A binder for glutathione S-transferase 1-1 from Attini faced a chemically mixed site, where aromatic and aliphatic side chains lay among charged groups and exposed backbone. The problem was to cover the nonpolar surface without stranding the polar groups beside it. The starting point was a helical minibinder of 93 residues, and each step edited the best design so far. All structures and binding outcomes described here were computed, not measured.

Target sequence: MPIDLYQLTGSPPCRAVLLTAAALEVDLNLKKVDLTTGEHLKPEFIKMNPQHTIPTLDDGGFYLYESRAIMTYLANQYGKKDSLYPKDPKKRALVDQRLFFDMGTLFKSFSDYYYSIMFAGATPQKATYDKMNDALSFLDKFLEGENYVAGKTLTLADLTLVVTVSNFKLMDYDLSKYSNILRWYSKIQAEAPKYNEIESVGMKAFADFVEPFKKKL

Starting binder sequence: MSGKRKLSKLSQDEVIDLFHRLVARVVAEQAKKGKLPTYADFMKTLREFAEEEGLDEDVVKLFEKWIEFLFMLDNSTRPDIFRTALKIEEEKE

## Step 1: Positions 72, 75 and 81

The edits M72Q, N75T and I81R together sharply lowered the predicted affinity. The binder's Met72 had rested on the target's Leu8, Leu35 and Ile54, and its Ile81 on the target's Tyr115, Phe119 and Ala120, while Asn75 only grazed the surface. Making both hydrophobic residues polar may have been costly, but no reliable bound structure emerged to test this.

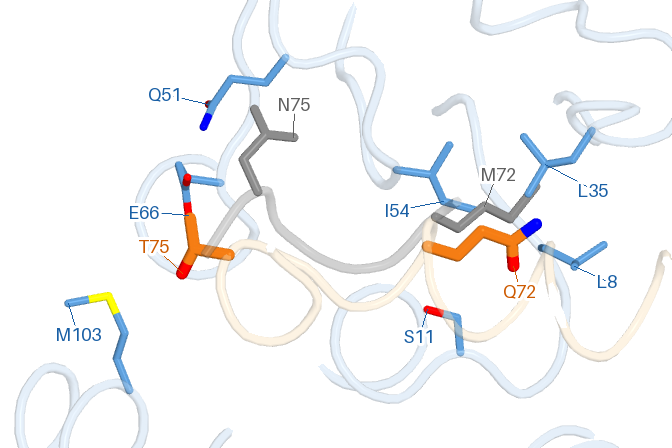
M72Q and N75T near the target's Leu8, Leu35, Gln51 and Ile54, with old side chains gray, new ones orange and target residues blue. Here and below, any dashes link polar atoms that lie close in one sampled model; some don't hold up in repeat predictions, and the text doesn't count them.

## Step 2: Proline at 69

Taken alone, F69P was predicted to bind less tightly than the starting design. Phe69, in the binder's third helix, had lain against the target's aromatic Tyr115, Phe119 and Phe209. Proline reached only Phe209, and, lacking an amide hydrogen, may also have strained the helix.

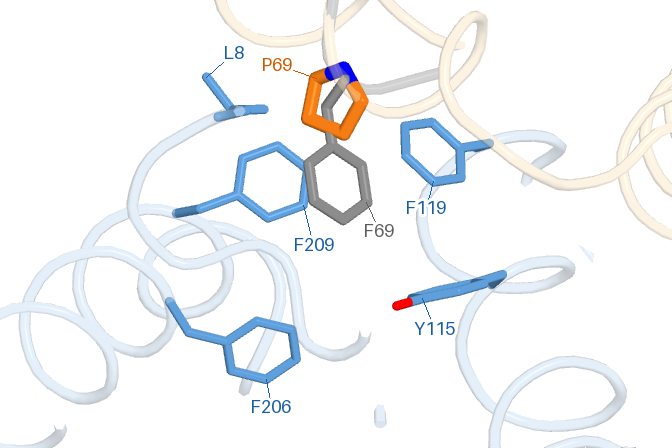
F69P beside the target's Tyr115, Phe119 and Phe209.

## Step 3: Arginine at 75

The effect of N75R on modelled binding was a large reduction. In this binder loop, asparagine had scarcely met the target's Gln51, His52 and Thr53, whereas arginine hydrogen-bonded to His52 and the Gln51 backbone. These added bonds did not explain the loss.

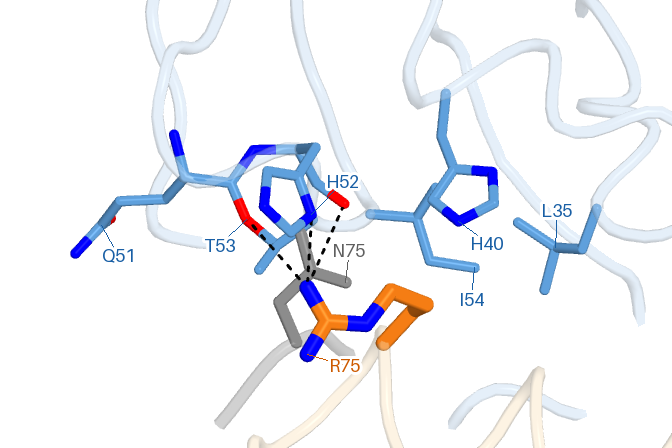
N75R with the target's Gln51, His52 and Thr53.

## Step 4: Positions 69, 84 and 88

The variant carrying F69N, T84K and I88V was predicted to be a weaker binder than the start. Asn69 retained only Phe209 of the target's aromatic cluster. In the binder's fourth helix, Lys84 left the target's Ala120 for a salt bridge with Asp112, while Val88 stayed on the target's Ala122. Lost aromatic packing was a plausible cause, although the edits were not separated.

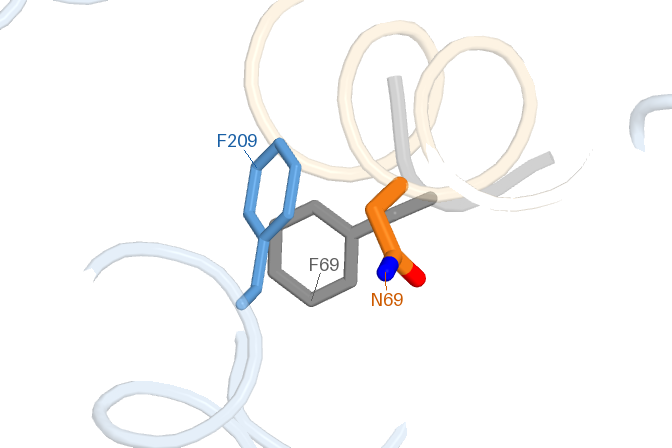
F69N beside the target's Phe209.

## Step 5: Arginine at 73

With L73R, binding was expected to be severely compromised. Like leucine, the arginine lay against the target's Tyr115, and it added a main-chain hydrogen bond to the target's Ile54. However, the binder's Phe69 lost touch with Tyr115, so the long, charged side chain may have disturbed the neighbouring packing.

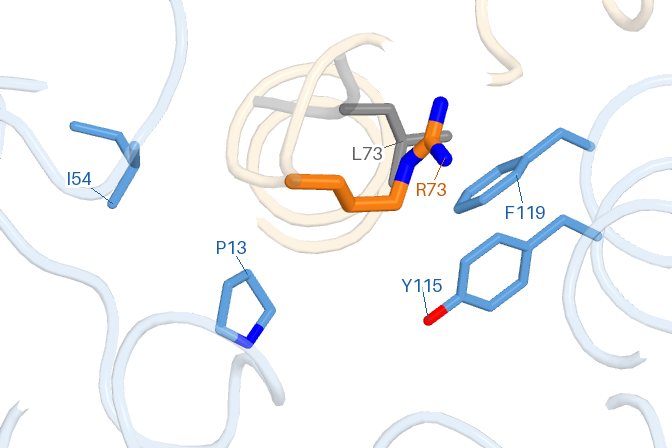
L73R among the target's Pro13, Ile54, Tyr115 and Phe119.

## Step 6: Phenylalanine at 20

In predicted binding, H20F was a major setback. His20, in the binder's first helix, had hydrogen-bonded to the backbone of the target's Ile117 and Met118. Phenylalanine touched more surface, from Met118 to Gly121 as well as Lys216, but could not form those bonds. This suggested that polar pairing mattered more here than coverage.

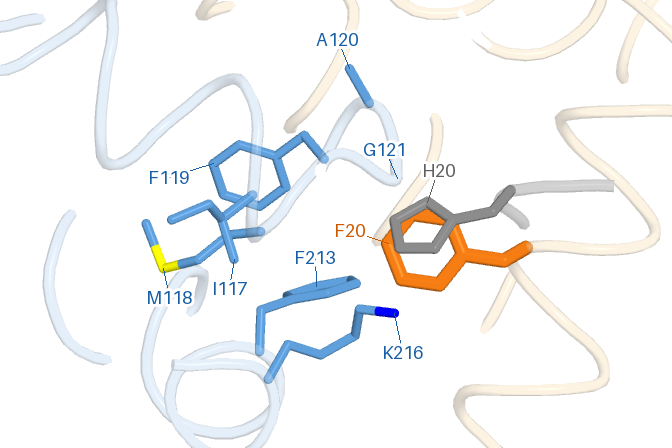
H20F against the target's Ile117 to Gly121 and Lys216.

## Step 7: Positions 4, 39 and 88

Combining K4I, Y39F and I88V greatly lowered the computed affinity. The binder's Tyr39 had hydrogen-bonded to the backbone of the target's Leu35 and Thr36; phenylalanine, without a hydroxyl, merely leaned on Thr36. Position 4 remained away from the interface, and Val88 touched the target's Gly121 and Ala122. The missing hydroxyl was a likely but unproven contributor.

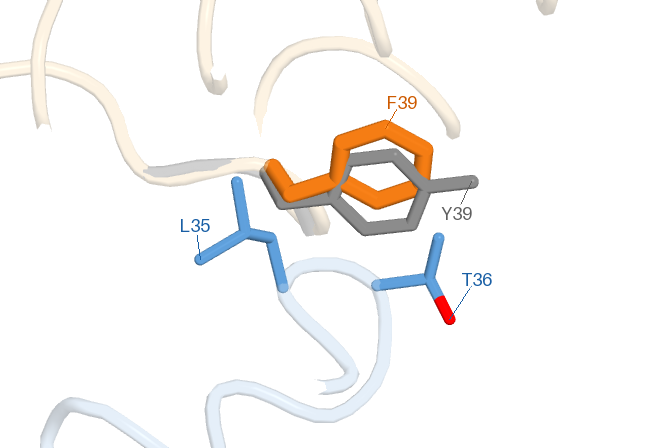
Y39F beside the target's Leu35 and Thr36.

## Step 8: Positions 68, 69 and 70

The E68L, F69V and L70F variant was predicted to bind less tightly. Leu68 extended from the target's Leu35 to Gly38 and His40, and Phe70 kept leucine's contact with the target's Phe119. Val69, however, touched the target's Leu35 and Phe209 while giving up Tyr115 and Phe119. Extra hydrophobic surface nearby apparently did not replace that ring.

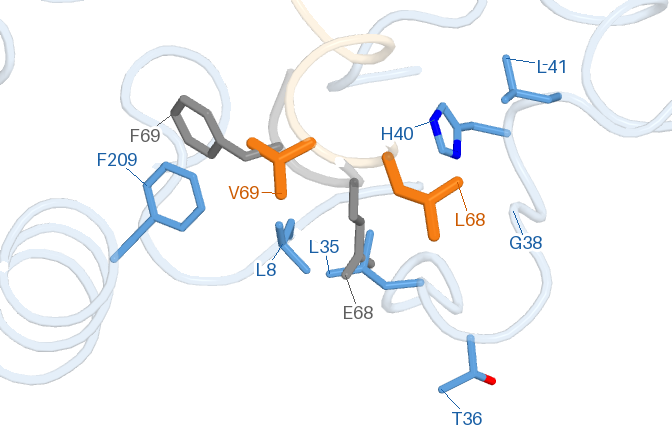
F69V and E68L near the target's Leu35, His40 and Phe209.

## Step 9: Positions 13, 68 and 78

Together, D13F, E68W and R78H reduced modelled binding drastically. The binder's Glu68 had rested on the target's Leu35, while Asp13 and Arg78 lay at the fringe of the interface. All three edits exchanged a charged side chain for a ring, but the complex could not be modelled with confidence, leaving the cause unknown.

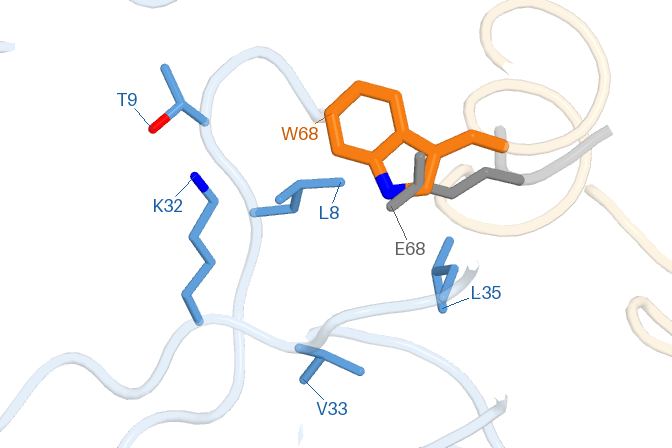
E68W near the target's Leu8, Val33 and Leu35.

## Step 10: Histidine at 84

The T84H variant was predicted to be much the weaker binder. Threonine had sat against the target's Ala120, whereas histidine lay on Ser116 instead. This small exchange did not account for so large a loss.

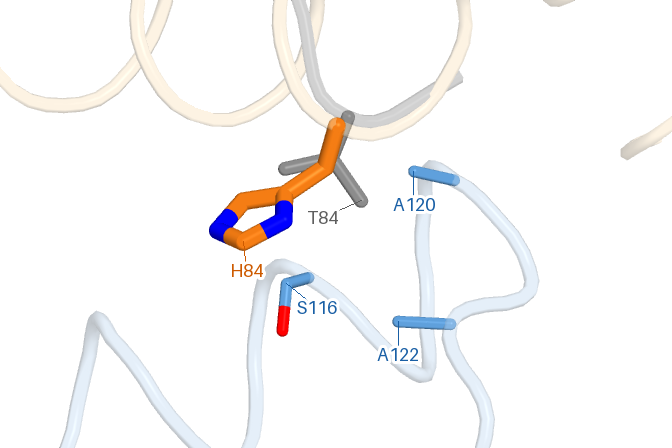
T84H beside the target's Ser116, Ala120 and Ala122.

## Step 11: Positions 20, 80 and 84

With H20I, D80Q and T84R, binding was expected to suffer badly. Ile20 touched the target's Gly121 but lost histidine's backbone hydrogen bonds, echoing H20F. Gln80 replaced the salt bridge to the target's Lys108 with a neutral hydrogen bond, and Arg84 remained on the target's Ala120. Either polar loss could have contributed.

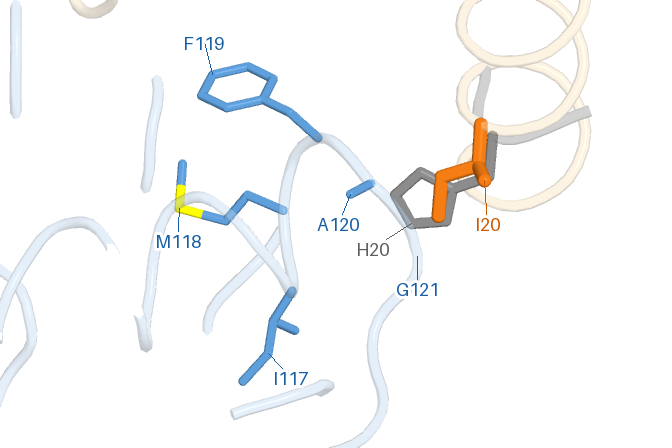
H20I beside the target's Ile117 to Gly121.

## Step 12: Proline at 71

F71P was a large step backward in predicted binding. The binder's Phe71 had only brushed the target's His40 and His52, while proline settled against Leu35 and Ile54. The added contact offered no explanation, though proline may have distorted the binder's third helix.

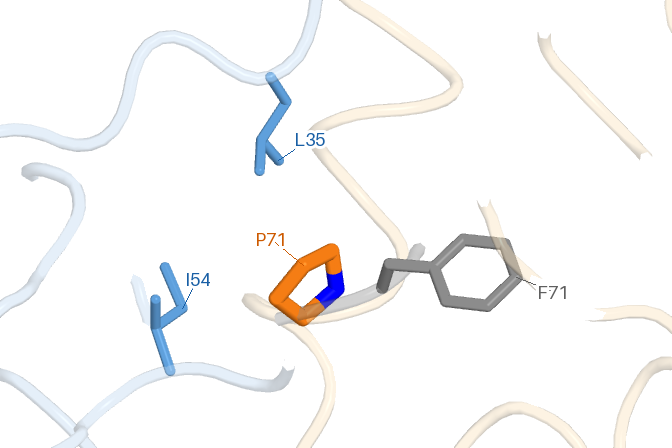
F71P with the target's Leu35 and Ile54.

## Step 13: Positions 19, 68 and 72

The edits F19W, E68K and M72T raised the predicted affinity, and this variant became the best design so far. Trp19 kept phenylalanine's contact with the target's Phe119, reached Phe213 and hydrogen-bonded to the Met118 backbone, as an indole can and a phenyl ring cannot. Lys68 only skimmed the surface around the target's Leu35, and the smaller Thr72 kept the target's Leu8 and Ile54 but released Leu35. Tryptophan offered an appealing explanation, but no edit was tested alone.

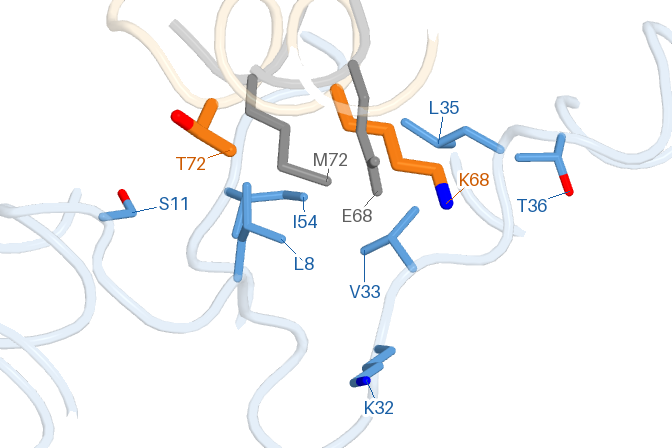
M72T and E68K near the target's Leu8, Leu35, Thr36 and Ile54.

## Step 14: Lysine at 84

Added alone to that design, T84K was predicted to tighten binding further and was carried forward. Where threonine had touched the target's Ala120, lysine lay against Asp112 and Ser116, a polar patch plausibly suited to its flexible, positive side chain. The binder also shifted: its Asp17 formed a salt bridge with the target's Lys216, and Trp19 gave up its aromatic packing and moved its hydrogen bond to the target's Phe119 backbone. The gain may therefore have been partly indirect.

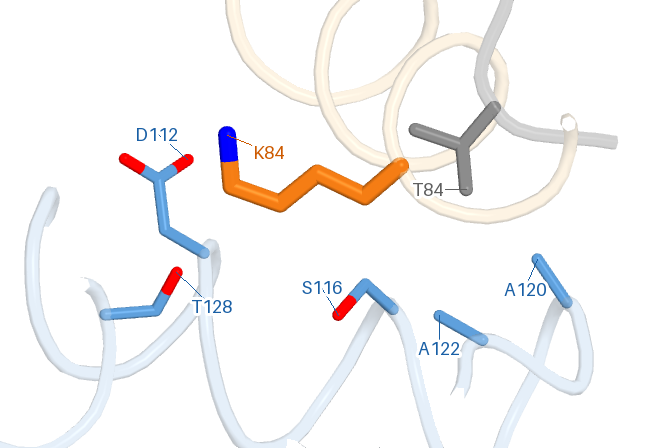
T84K near the target's Asp112, Ser116 and Ala120.

## Step 15: Positions 12, 74 and 75

The joint effect of Q12N, D74E and N75Y was a steep fall in modelled binding. Asn12 stayed on the target's Pro212 and Glu74 reached its Pro13, but Tyr75 lost asparagine's contact with the target's Gln51. The binder moved again and its Asp17 parted from the target's Lys216, perhaps undoing the previous gain.

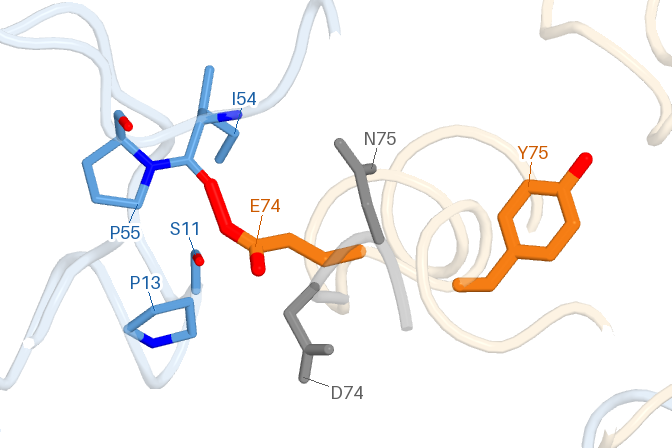
D74E and N75Y near the target's Ser11, Pro13 and Ile54.

## Step 16: Positions 20, 80 and 84 revisited

Against the best design so far, the H20Q, D80L and K84I variant was predicted to be far weaker. Gln20, although polar, did not reproduce histidine's hydrogen bonds to the target's Met118 and Gly121 backbone. Leu80 lost the salt bridge to the target's Lys108 and lay against the acidic Asp112, while Ile84 traded Asp112 for Ala120. These polar losses probably mattered, but their shares were unknown.

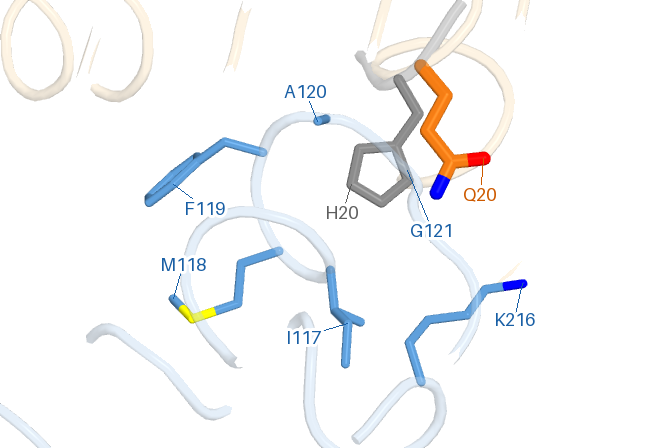
H20Q near the target's Met118, Gly121 and Lys216.

## Step 17: Leucine at 40

With A40L, binding was expected to be greatly impaired. Alanine, in the binder's second helix, had made no lasting contact, whereas leucine met the target's Lys42. The binder shifted, separating its Ile16 from the target's Pro212 and its Asp17 from the target's Lys216. Added bulk at the edge may thus have displaced distant contacts.

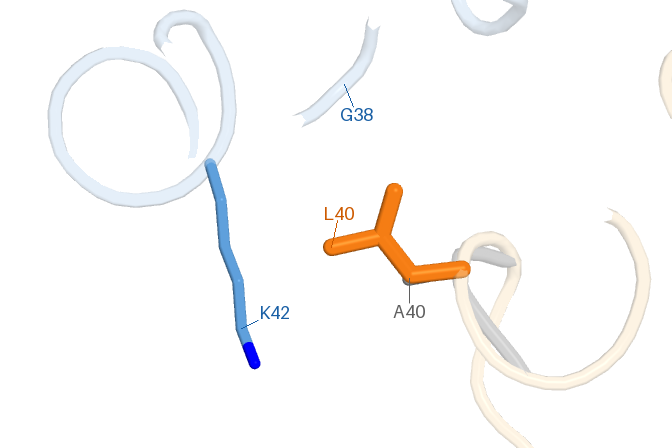
A40L beside the target's Gly38 and Lys42.

## Step 18: Positions 65, 69 and 71

In predicted binding, K65R, F69L and F71Y together were a step backward. Arg65 loosened lysine's contact with the target's Leu35, while Tyr71 kept the backbone hydrogen bond to the target's His52 and added contact with its Leu41. Leu69 held the target's Phe209 but exchanged Phe119 for Leu35, again suggesting that a smaller side chain could not span the aromatic cluster.

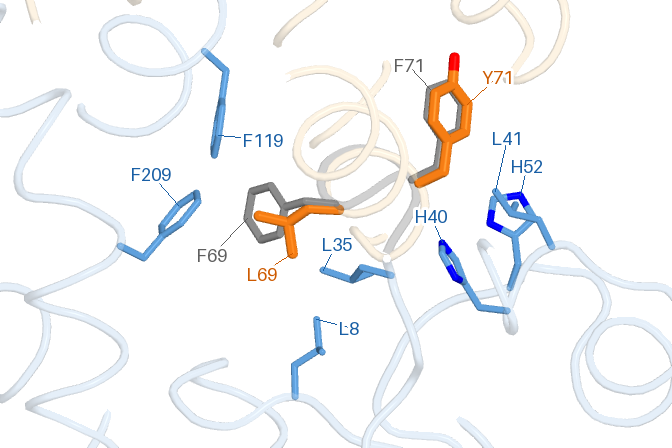
F69L and F71Y among the target's Leu35, Leu41, His52, Phe119 and Phe209.

## What the target asked of a binder

The best design overall came from step 14 and carried F19W, E68K, M72T and T84K. Its interface was modelled with confidence, and it was predicted to bind better than the start.

Final binder sequence: MSGKRKLSKLSQDEVIDLWHRLVARVVAEQAKKGKLPTYADFMKTLREFAEEEGLDEDVVKLFEKWIKFLFTLDNSTRPDIFRKALKIEEEKE

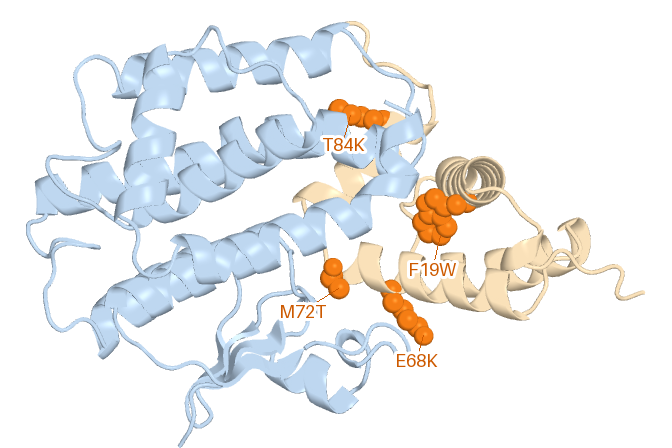
The final complex, with the target pale blue, the binder pale orange and the side chains that differ from the start as orange spheres.

The predictions favored an aromatic ring at binder position 69, spanning the target's Phe119 and Phe209, with Ile16 and Trp66 covering the target's nearby Phe213. They favored side chains able to pair with exposed target backbone near Met118 to Gly121: histidine at 20 and, on less direct evidence, tryptophan at 19. Lys68 and Thr72 were compatible with the target's Thr36 loop and its Leu8 and Ile54 patch, respectively. Around this core, the favored design placed Lys84 beside the target's Asp112, and Asp13, Asp17 and Asp80 opposite the target's Lys215, Lys216 and Lys108.

The predictions disfavored proline in the third helix, arginine at 73 or 75, histidine at 84 and leucine at 40. Additional contacts often accompanied weaker predicted binding, so the preferred binder was one that preserved its aromatic packing and backbone hydrogen bonds while matching the charges around them.